User: The target is a bacterial transcriptional activator domain-containing protein from Rhizocola hellebori, possibly one domain of it. The binder is a nanobody, and both chains are numbered sequentially.
Target sequence: MDAEELGHALASNFHDDLLPELADEDWLCNEAEWFRQLRLHALESLSERLTHAGWFGAAVDVAMRAVRVDPFRESAHQTLIQAYLAEGNQLAAQRQYQSYRDILHREMGLQPTDRLTQLLAAA
Starting nanobody: QVQLVESGGGLVQAGGSLRLSCAASGSDIRYNYVGWYRQAPGKERELVAAIYGDGQINYADSVKGRFTISRDNAKNTVYLQMNSLKPEDTAVYYCNFMRFGGGGGAGDRIRYWGKGTPVTVSS

Co-folded model of the target and the binder:
């Protein structure tokens, strides 16, 4: 199954939450976390493949789903920023970085790694 | 239910080393944020080091080069190796684990705290 097919299956078959009413049971919490990680990896991989194929709108949409699943995950924001940059949308890429920086600082007291600022500078 | 057990604290002379452990149960550490915080008497709790689900690692400036955060996924345990300890490092050290509560969105996060492990660095 290629990345497009995998991304469609995961986007279609996985909701934002797997059985949200049962998410706090120990065994279901572990399975839900596993599926969430699988979903995140698939969404990022799909967005990267769509970006390379020149399907920038779809790449952005898929990366935005990854960001919504985990707003603190730097690789999800990196994937979205890369899709914007490949599309030539420098302003959206910069706005996405600032949004991530602001939420990360406010909620966790952290800063993004230099990887993101280097990505923006190289474009 | 996520439970966190810190260990490894104690009394040590300046220049010495300690290794703190945070053993987690009820959730998988490799998918989630785990941070070490510390609180000295009369001070606010502050982030020391964090490791995130995709391997992103951040340190407070005051500990860079002296402290190393790592994880052992097989033991579901996060470590903080503290070298070249200074009296200013004296604090109670807390493990913090954060995951999403299953509802989606940035505001649906659950934080778990350990009971803390005291570290005293004497001159």
């Amino acid at each position: 199954m290629d990345a497009e097919e995998l991304g469609h299956a995961l986007a279609s078959n996985f909701h934002d939450d797997l059985l949200p009413e049962l998410a706090d049971e120990d065994w279901l919490c572990n399975e839900a976390e596993w599926f969430r990680q699988l979903r995140l990896h698939a969404l990022e991989s799909l967005s990267e493949r769509l970006t390379h194929a020149g399907w920038f709108g779809a790449a952005v949409d898929v990366a935005m789903r990854a960001v919504r699943v985990d707003p603190f995950r730097e690789s999800a924001h990196q994937t979205l920023i890369q899709a914007y940059l490949a599309e030539g949308n420098q302003l959206a890429a910069q706005r996405q970085y600032q949004s991530y920086r602001d939420i990360l600082h406010r909620e966790m007291g952290l800063q993004p790694t230099d990887r993101l600022t280097q990505l923006l500078a190289a474009a | 239910q996520v439970q966190l057990v810190e260990s490894g604290g104690g009394l040590v002379q300046a220049g010495g080393s300690l290794r703190l452990s945070c053993a987690a149960s009820g959730s998988d550490i490799r998918y989630n944020y785990v941070g070490w915080y510390r609180q000295a008497p009369g001070k606010e709790r502050e982030l020391v080091a964090a490791i995130y689900g995709d391997g992103q690692i951040n340190y407070a400036d005051s500990v860079k080069g002296r402290f190393t955060i790592s994880r052992d996924n097989a033991k579901n345990t996060v470590y903080l190796q503290m070298n070249s300890l200074k009296p200013e490092d004296t604090a109670v050290y807390y493990c913090n684990f954060m995951r999403f509560g299953g509802g989606g969105g940035a505001g649906d996060r659950i934080r778990y705290w350990g009971k803390g492990t005291p570290v005293t660095v004497s001159s």
What does the site look like?

Model: It is a patch of helices and connecting loops. The helices offer acids (Glu33, Glu74, Glu107), bases (Arg36, Arg68) and greasy or aromatic groups (Trp34, Tyr100, Met108), while one loop runs Asp70, Pro71, Phe72, Arg73. Structures and outcomes here are all computed; nothing has been measured in a lab.

User: Consider glutamate in place of Asp54 and glycine in place of Gln56, both in CDR2. The starting model doesn't place either residue reliably. Does the variant raise, lower or preserve binding?

Model: Predicted to preserve it, so the starting design remains the incumbent. The new residues aren't placed reliably either, so the contacts offer no explanation.

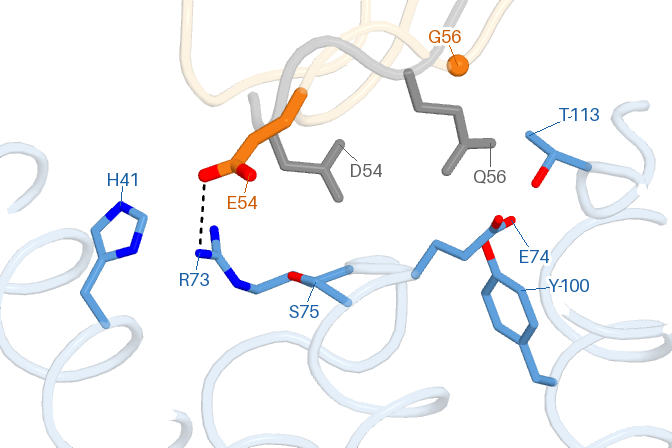
Glutamate for Asp54 and glycine for Gln56 (old side chains gray, new orange), with target residues including His41, Arg73 and Tyr100 in blue. These views use one predicted model apiece and draw its polar contacts as dashes; a bond that most other predictions lack is treated as absent in the text.

User: True or false: relative to the incumbent, isoleucine in place of Phe100, valine in place of Gly102 and tyrosine in place of Arg109, all in CDR3, would favor binding. The old contacts are again uncertain.

Model: True, by prediction, and this variant becomes the incumbent. Ile100 now rests against the target's Phe72 and Met108; Tyr109 meets Phe72 and hydrogen-bonds Glu107; Val102 makes no lasting contact. Greasy and aromatic side chains probably suit Phe72, though the three substitutions can't be separated.

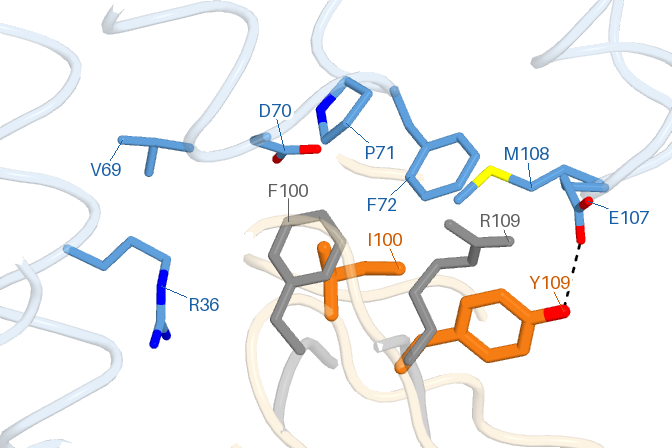
Isoleucine for Phe100 and tyrosine for Arg109, near the target's Phe72, Glu107 and Met108.

User: Now glutamate in place of Asp54, glutamate in place of Gln56 and glycine in place of Asp108 in CDR3. Asp54 only grazes the target's Arg73, Gln56 hydrogen-bonds Tyr100, and Asp108 touches nothing firmly. Hypothetically, is the binder better or worse?

Model: Better, the model expects, and the variant is carried forward. Glu54 forms a salt bridge with Arg73 and a hydrogen bond to His41, while positions 56 and 108 hold nothing firmly. Elsewhere, the binder's Tyr33 gains contacts with Asp70. Glutamate's extra length may help it reach Arg73, but credit stays shared.

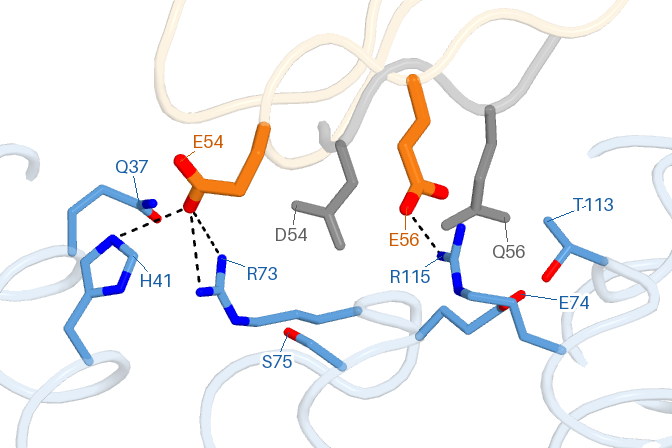
Glutamate for Asp54 and for Gln56, near the target's His41, Arg73 and Arg115.

User: State whether lysine in place of Arg111, at the end of CDR3, is favourable. The arginine side chain hydrogen-bonds the backbone of the target's Glu107.

Model: Favourable, by prediction; this single substitution enters the incumbent. Lys111 keeps that hydrogen bond and adds a salt bridge and close packing with Glu107. Both residues are positive, so charge alone can't be the reason; lysine's slimmer end may simply fit better.

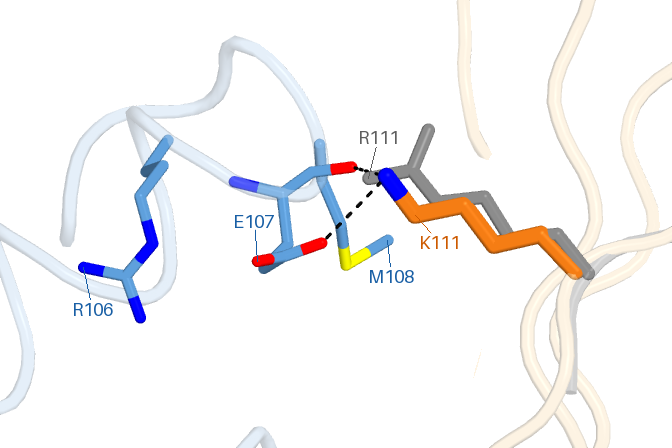
Lysine for Arg111, beside the target's Arg106, Glu107 and Met108.

User: Statement: serine in place of Asp28, serine in place of Asn32 and threonine in place of Ile100 would impair recognition. In CDR1, Asp28 hydrogen-bonds the target's Glu33 through its backbone, and Asn32 bonds Glu33 and Arg36. Ile100 lies against Arg36, Asp70 and Phe72, with a backbone hydrogen bond to Arg36. True?

Model: True; recognition is predicted to be heavily impaired, and the incumbent stays. Ser32 loses both partners, Ser28 merely brushes Asn30, and Thr100 keeps Asp70 and Phe72 but not its packing against Arg36. Serine's shorter side chain probably can't replace asparagine's reach, though the blame can't be divided.

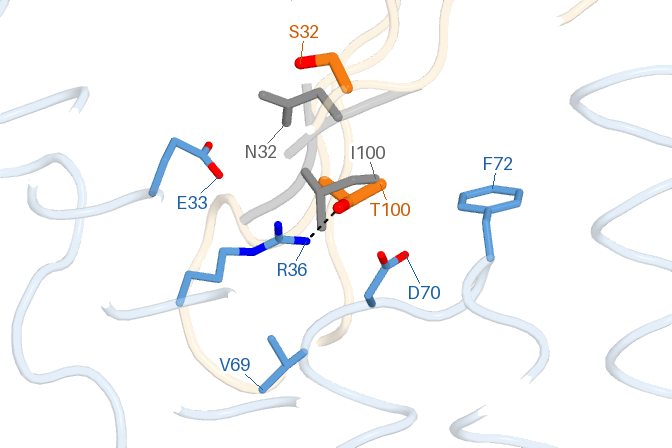
Threonine for Ile100 and serine for Asn32, near the target's Glu33, Arg36 and Phe72.

User: Consider arginine in place of Tyr52 in CDR2 and leucine in place of Met98 at the start of CDR3. Tyr52 packs against the target's Leu110; Met98 covers Phe72, Glu107 and Met108. Is binding raised, lowered or preserved?

Model: Raised, by prediction, and both substitutions are kept. Arg52 still covers Leu110 and adds a salt bridge with Glu74 and hydrogen bonds to Tyr100 and the backbone of the target's Gln111. Leu98 keeps Phe72 and Met108. A positive charge plausibly suits the ground near Glu74, but leucine's share is unknown.

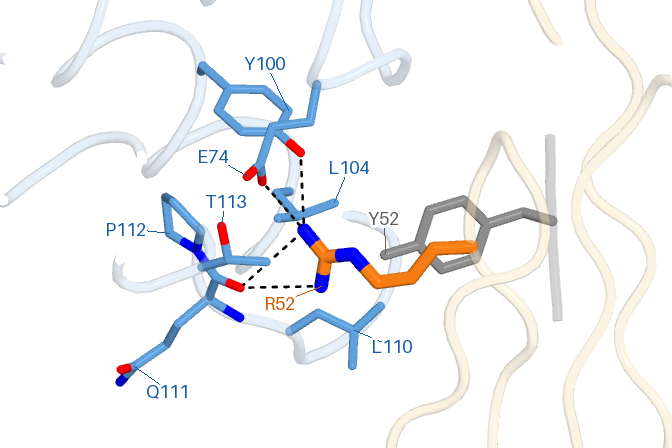
Arginine for Tyr52, near the target's Glu74, Tyr100 and Leu110.

User: True or false: threonine in place of Gly26 in CDR1, aspartate in place of Glu56 and valine in place of Leu98 would favor binding. Gly26 skims the target's Asp26 and Asn30, Glu56 pairs with Arg115, and Leu98 covers Phe72 and Met108.

Model: False; the variant is predicted to bind far worse, and the incumbent stands. Thr26 does gain hydrogen bonds to Asp26 and Asn30, and Asp56 keeps Arg115 but sits near the like-charged Glu74. Val98 loses Phe72, perhaps because it is shorter. No one change can be singled out.

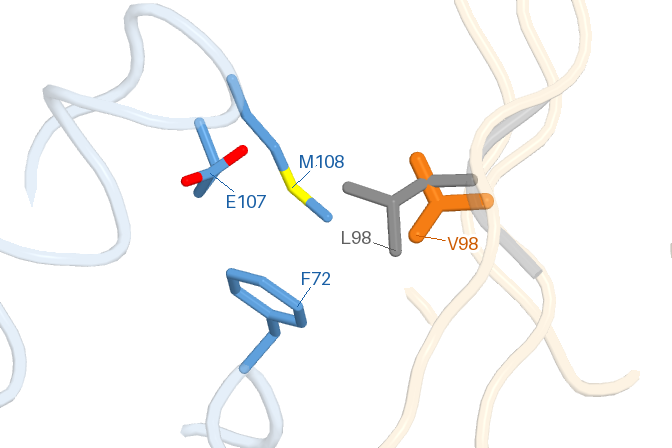
Valine for Leu98, near the target's Phe72, Glu107 and Met108.

User: Next, tryptophan in place of Tyr31, phenylalanine in place of Tyr33 and proline in place of Ala50, which borders CDR2. Tyr31 packs against the target's Glu33, Trp34 and Gln37, with a backbone hydrogen bond to Arg36. Tyr33 bonds Asp70 and the backbone of Arg73 and covers Asp70, Phe72 and Met108. Ala50 grazes Leu110. Better or worse?

Model: Much worse, the model suggests, so the incumbent is unchanged. Trp31 keeps only Gln37, Phe33 holds nothing, and Pro50 gains Leu110. Phenylalanine lacks the hydroxyl that could bond Asp70, a likely part of the loss, though three substitutions came together.

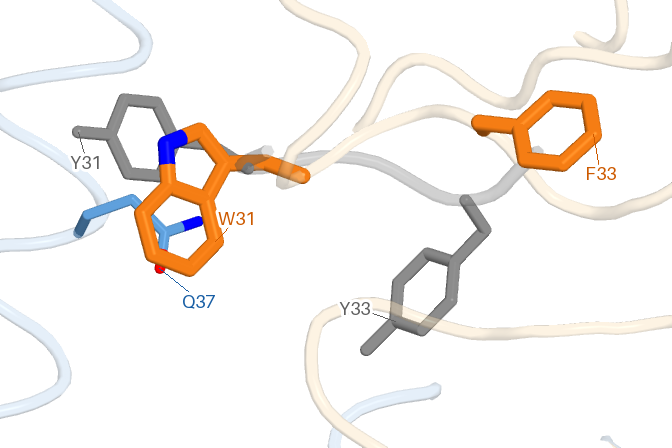
Tryptophan for Tyr31 and phenylalanine for Tyr33, with the old binder laid onto the new pose and the target's Gln37 drawn.

User: State whether alanine in place of Gly101, in CDR3, is favourable or unfavourable. The glycine comes only fleetingly near the target's Asp17 and Arg36.

Model: Neither; it looks neutral in the predictions, and the incumbent keeps its glycine. Ala101 still only skims Arg36. One small methyl group probably matters little where there is no firm contact.

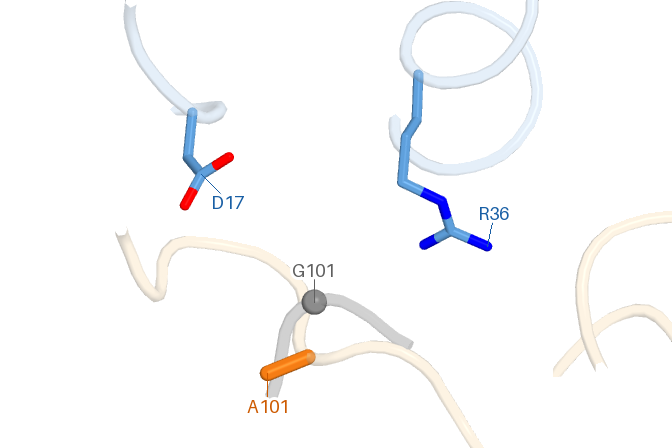
Alanine for Gly101, near the target's Asp17 and Arg36.

User: Statement: phenylalanine in place of Tyr31, histidine in place of Tyr33 and tryptophan in place of Tyr109 would impair recognition. The first two tyrosines touch the target as before; Tyr109 packs against Phe72, Ile103 and Glu107 and hydrogen-bonds Glu107. True?

Model: True; recognition is predicted to be impaired, and the incumbent remains. Yet Phe31 and Trp109 keep their old contacts, and His33 still bonds Asp70 while losing the backbone of Arg73. The contacts don't clearly explain the drop.

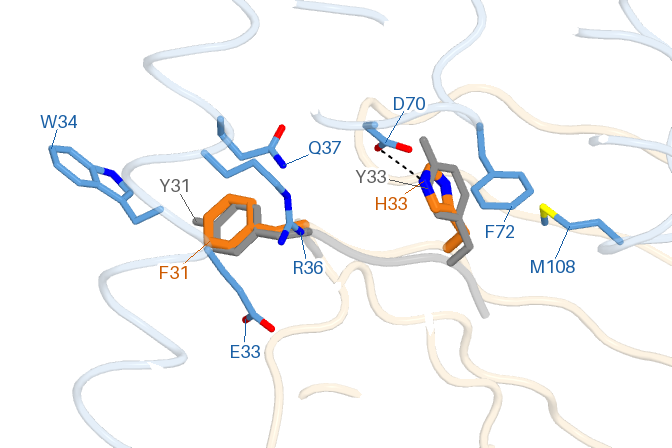
Phenylalanine for Tyr31 and histidine for Tyr33, near the target's Trp34, Arg36, Asp70 and Phe72.

User: Consider leucine in place of Tyr33 and phenylalanine in place of Leu98. Tyr33 still bonds the target's Asp70 and the backbone of Arg73, and Leu98 still covers Phe72 and Met108. Raise, lower or preserve?

Model: Lower, and by a large predicted margin; neither substitution is kept. Leu33 touches Met108 and Leu110 but can't hydrogen-bond Asp70 through its side chain, a probable cost. Phe98 loses Phe72, so position 98 may contribute too.

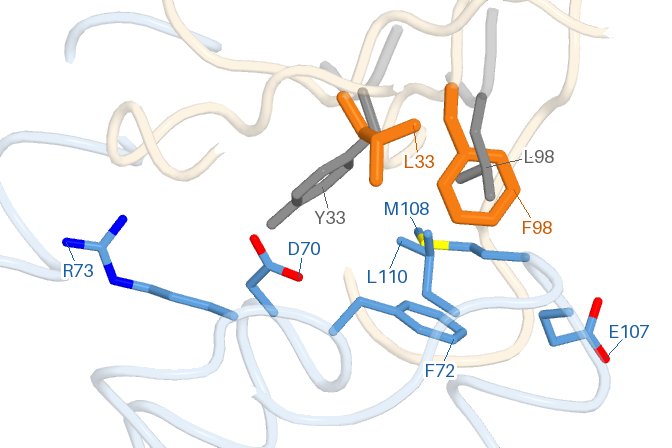
Leucine for Tyr33 and phenylalanine for Leu98, near the target's Asp70, Phe72 and Met108.

User: True or false: valine in place of Tyr33 and proline in place of Leu98 would favor binding, starting from those same contacts.

Model: False; binding is predicted to be far weaker, and the incumbent holds. The binder shifts in the model. Val33 reaches only Met108, while Pro98 still covers Phe72 and Met108. Valine is smaller and has no polar group for Asp70, which may matter, but the pair can't be untangled.

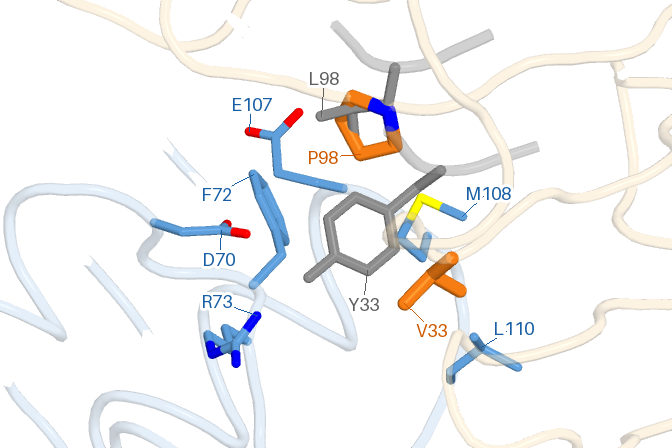
Valine for Tyr33 and proline for Leu98, near the target's Asp70, Phe72 and Met108.

User: Hypothetically, would serine in place of Asp28 and valine in place of Ile29, both in CDR1, make the binder better or worse? Asp28 hydrogen-bonds the target's Glu33 through its backbone; Ile29 makes no firm contact.

Model: Better, by prediction, and the variant becomes the incumbent. Ser28 keeps the backbone bond and Val29 still touches nothing firmly. Removing a negative charge beside Glu33 may ease repulsion. The contacts otherwise don't explain the gain: the salt bridges from Arg52 to Glu74 and Glu56 to Arg115 disappear.

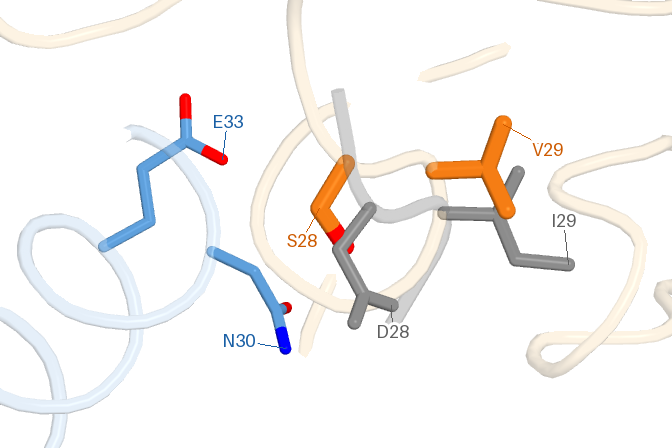
Serine for Asp28 and valine for Ile29, near the target's Asn30 and Glu33.

User: State whether isoleucine in place of Tyr31 and valine in place of Gly101 are favourable together. Tyr31 packs against the target's Glu33, Trp34 and Gln37 and bonds Arg36 through its backbone; Gly101 grazes Arg36.

Model: Unfavourable, strongly so in the predictions, and the incumbent stays. The binder shifts, and neither new residue keeps a firm contact. Isoleucine lacks tyrosine's aromatic ring, a plausible loss beside Trp34, but bulkier Val101 could also be to blame.

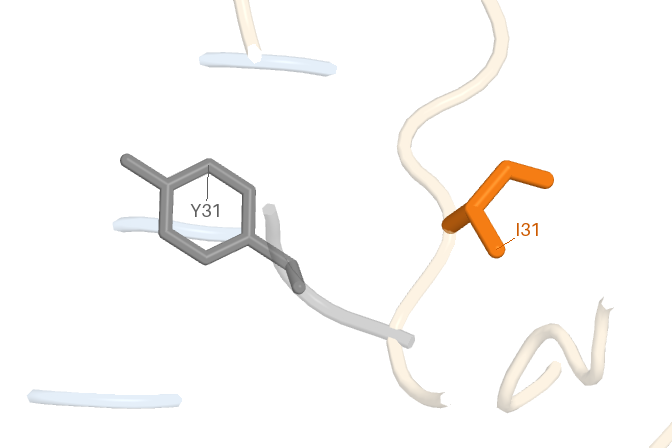
Isoleucine for Tyr31, with the old binder laid onto the new pose and no target residue close enough to be drawn.

User: Statement: lysine in place of Tyr31 and lysine in place of Glu54 would impair recognition. Tyr31 touches the target as before, while Glu54 bonds Gln37 and His41 and forms a salt bridge with Arg73. True?

Model: True; the predicted impairment is large, and neither lysine is adopted. Lys31 lies along Cys29, Asn30 and Glu33 but leaves Trp34. Lys54 puts a positive charge near Arg73, where repulsion likely replaces attraction. The two effects remain mixed.

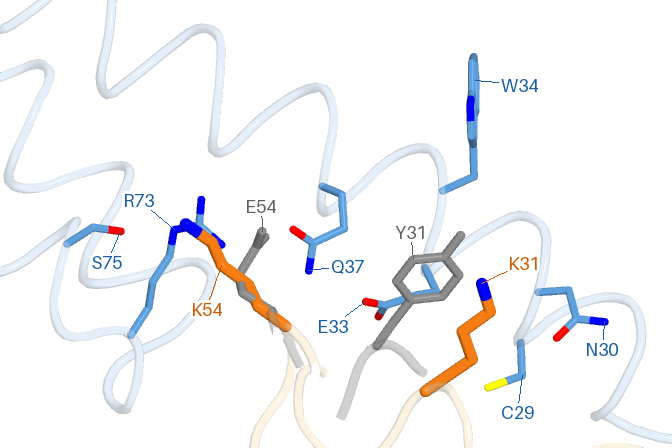
Lysine for Tyr31 and for Glu54, near the target's Glu33, Trp34, Gln37 and Arg73.

User: Consider serine in place of Gly26, alone. The glycine only skims the target's Asp26 and Cys29. Does binding rise, fall or hold?

Model: It falls sharply, by prediction, and the incumbent is unchanged. Ser26 makes no firm contact, and bonds made by Ser28 and Glu54 vanish. The lost contacts at 26 are too slight to explain this; perhaps the loop tolerates a side chain poorly there.

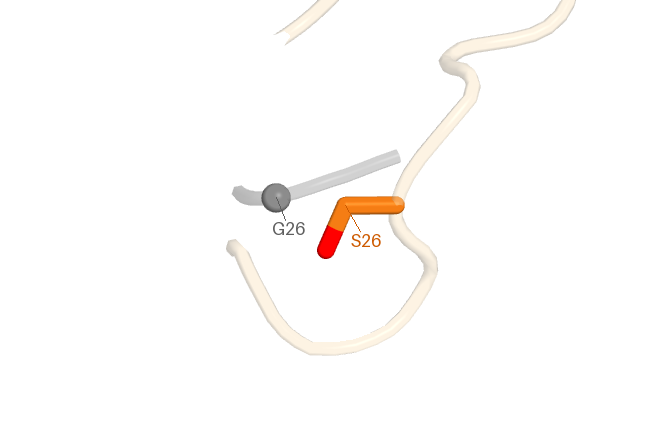
Serine for Gly26, with the old binder laid onto the new pose and no target residue close enough to be drawn.

User: Which design ends up best?

Model: The variant with Ser28 and Val29, predicted to bind far better than the starting nanobody.
Final nanobody: QVQLVESGGGLVQAGGSLRLSCAASGSSVRYNYVGWYRQAPGKERELVAAIRGEGEINYADSVKGRFTISRDNAKNTVYLQMNSLKPEDTAVYYCNFLRIGVGGGAGGYIKYWGKGTPVTVSS

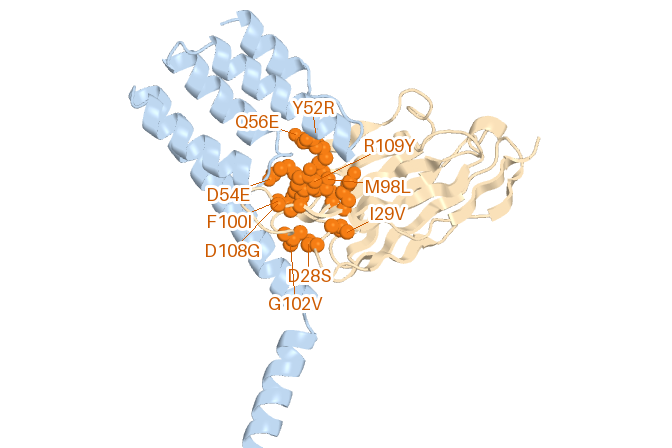
The whole final complex, target pale blue and binder pale orange, with side chains that differ from the start as orange spheres.

User: So what does this target want from a binder?

Model: The predictions favor a tyrosine at 33, polar enough for Asp70 and broad enough for Phe72 and Met108; phenylalanine, histidine, leucine and valine all came with losses, though never alone. They also favor tyrosine at 31 beside Trp34, with the same caveat. Position 98 seems to want leucine against Phe72 and Met108, and 100 a greasy isoleucine, while Tyr109 serves Phe72 and Glu107.

Charge should complement the target: glutamate at 54 for Arg73, and lysine at 111 for Glu107, the latter supported by a substitution tested alone. Arg52 appears useful, although its salt bridge with Glu74 is absent from the final model, where it bonds Tyr100 and the backbone of Phe72. Asn32 links Glu33 and Arg36 and looks worth keeping. Serine at 28 may suit Glu33 better than aspartate does, but it succeeded only alongside Val29 and failed in other company.

What to avoid, on these predictions, is any side chain tried at 26, where serine alone is costly, and a positive charge at 54. Gly101 tolerates alanine without gain.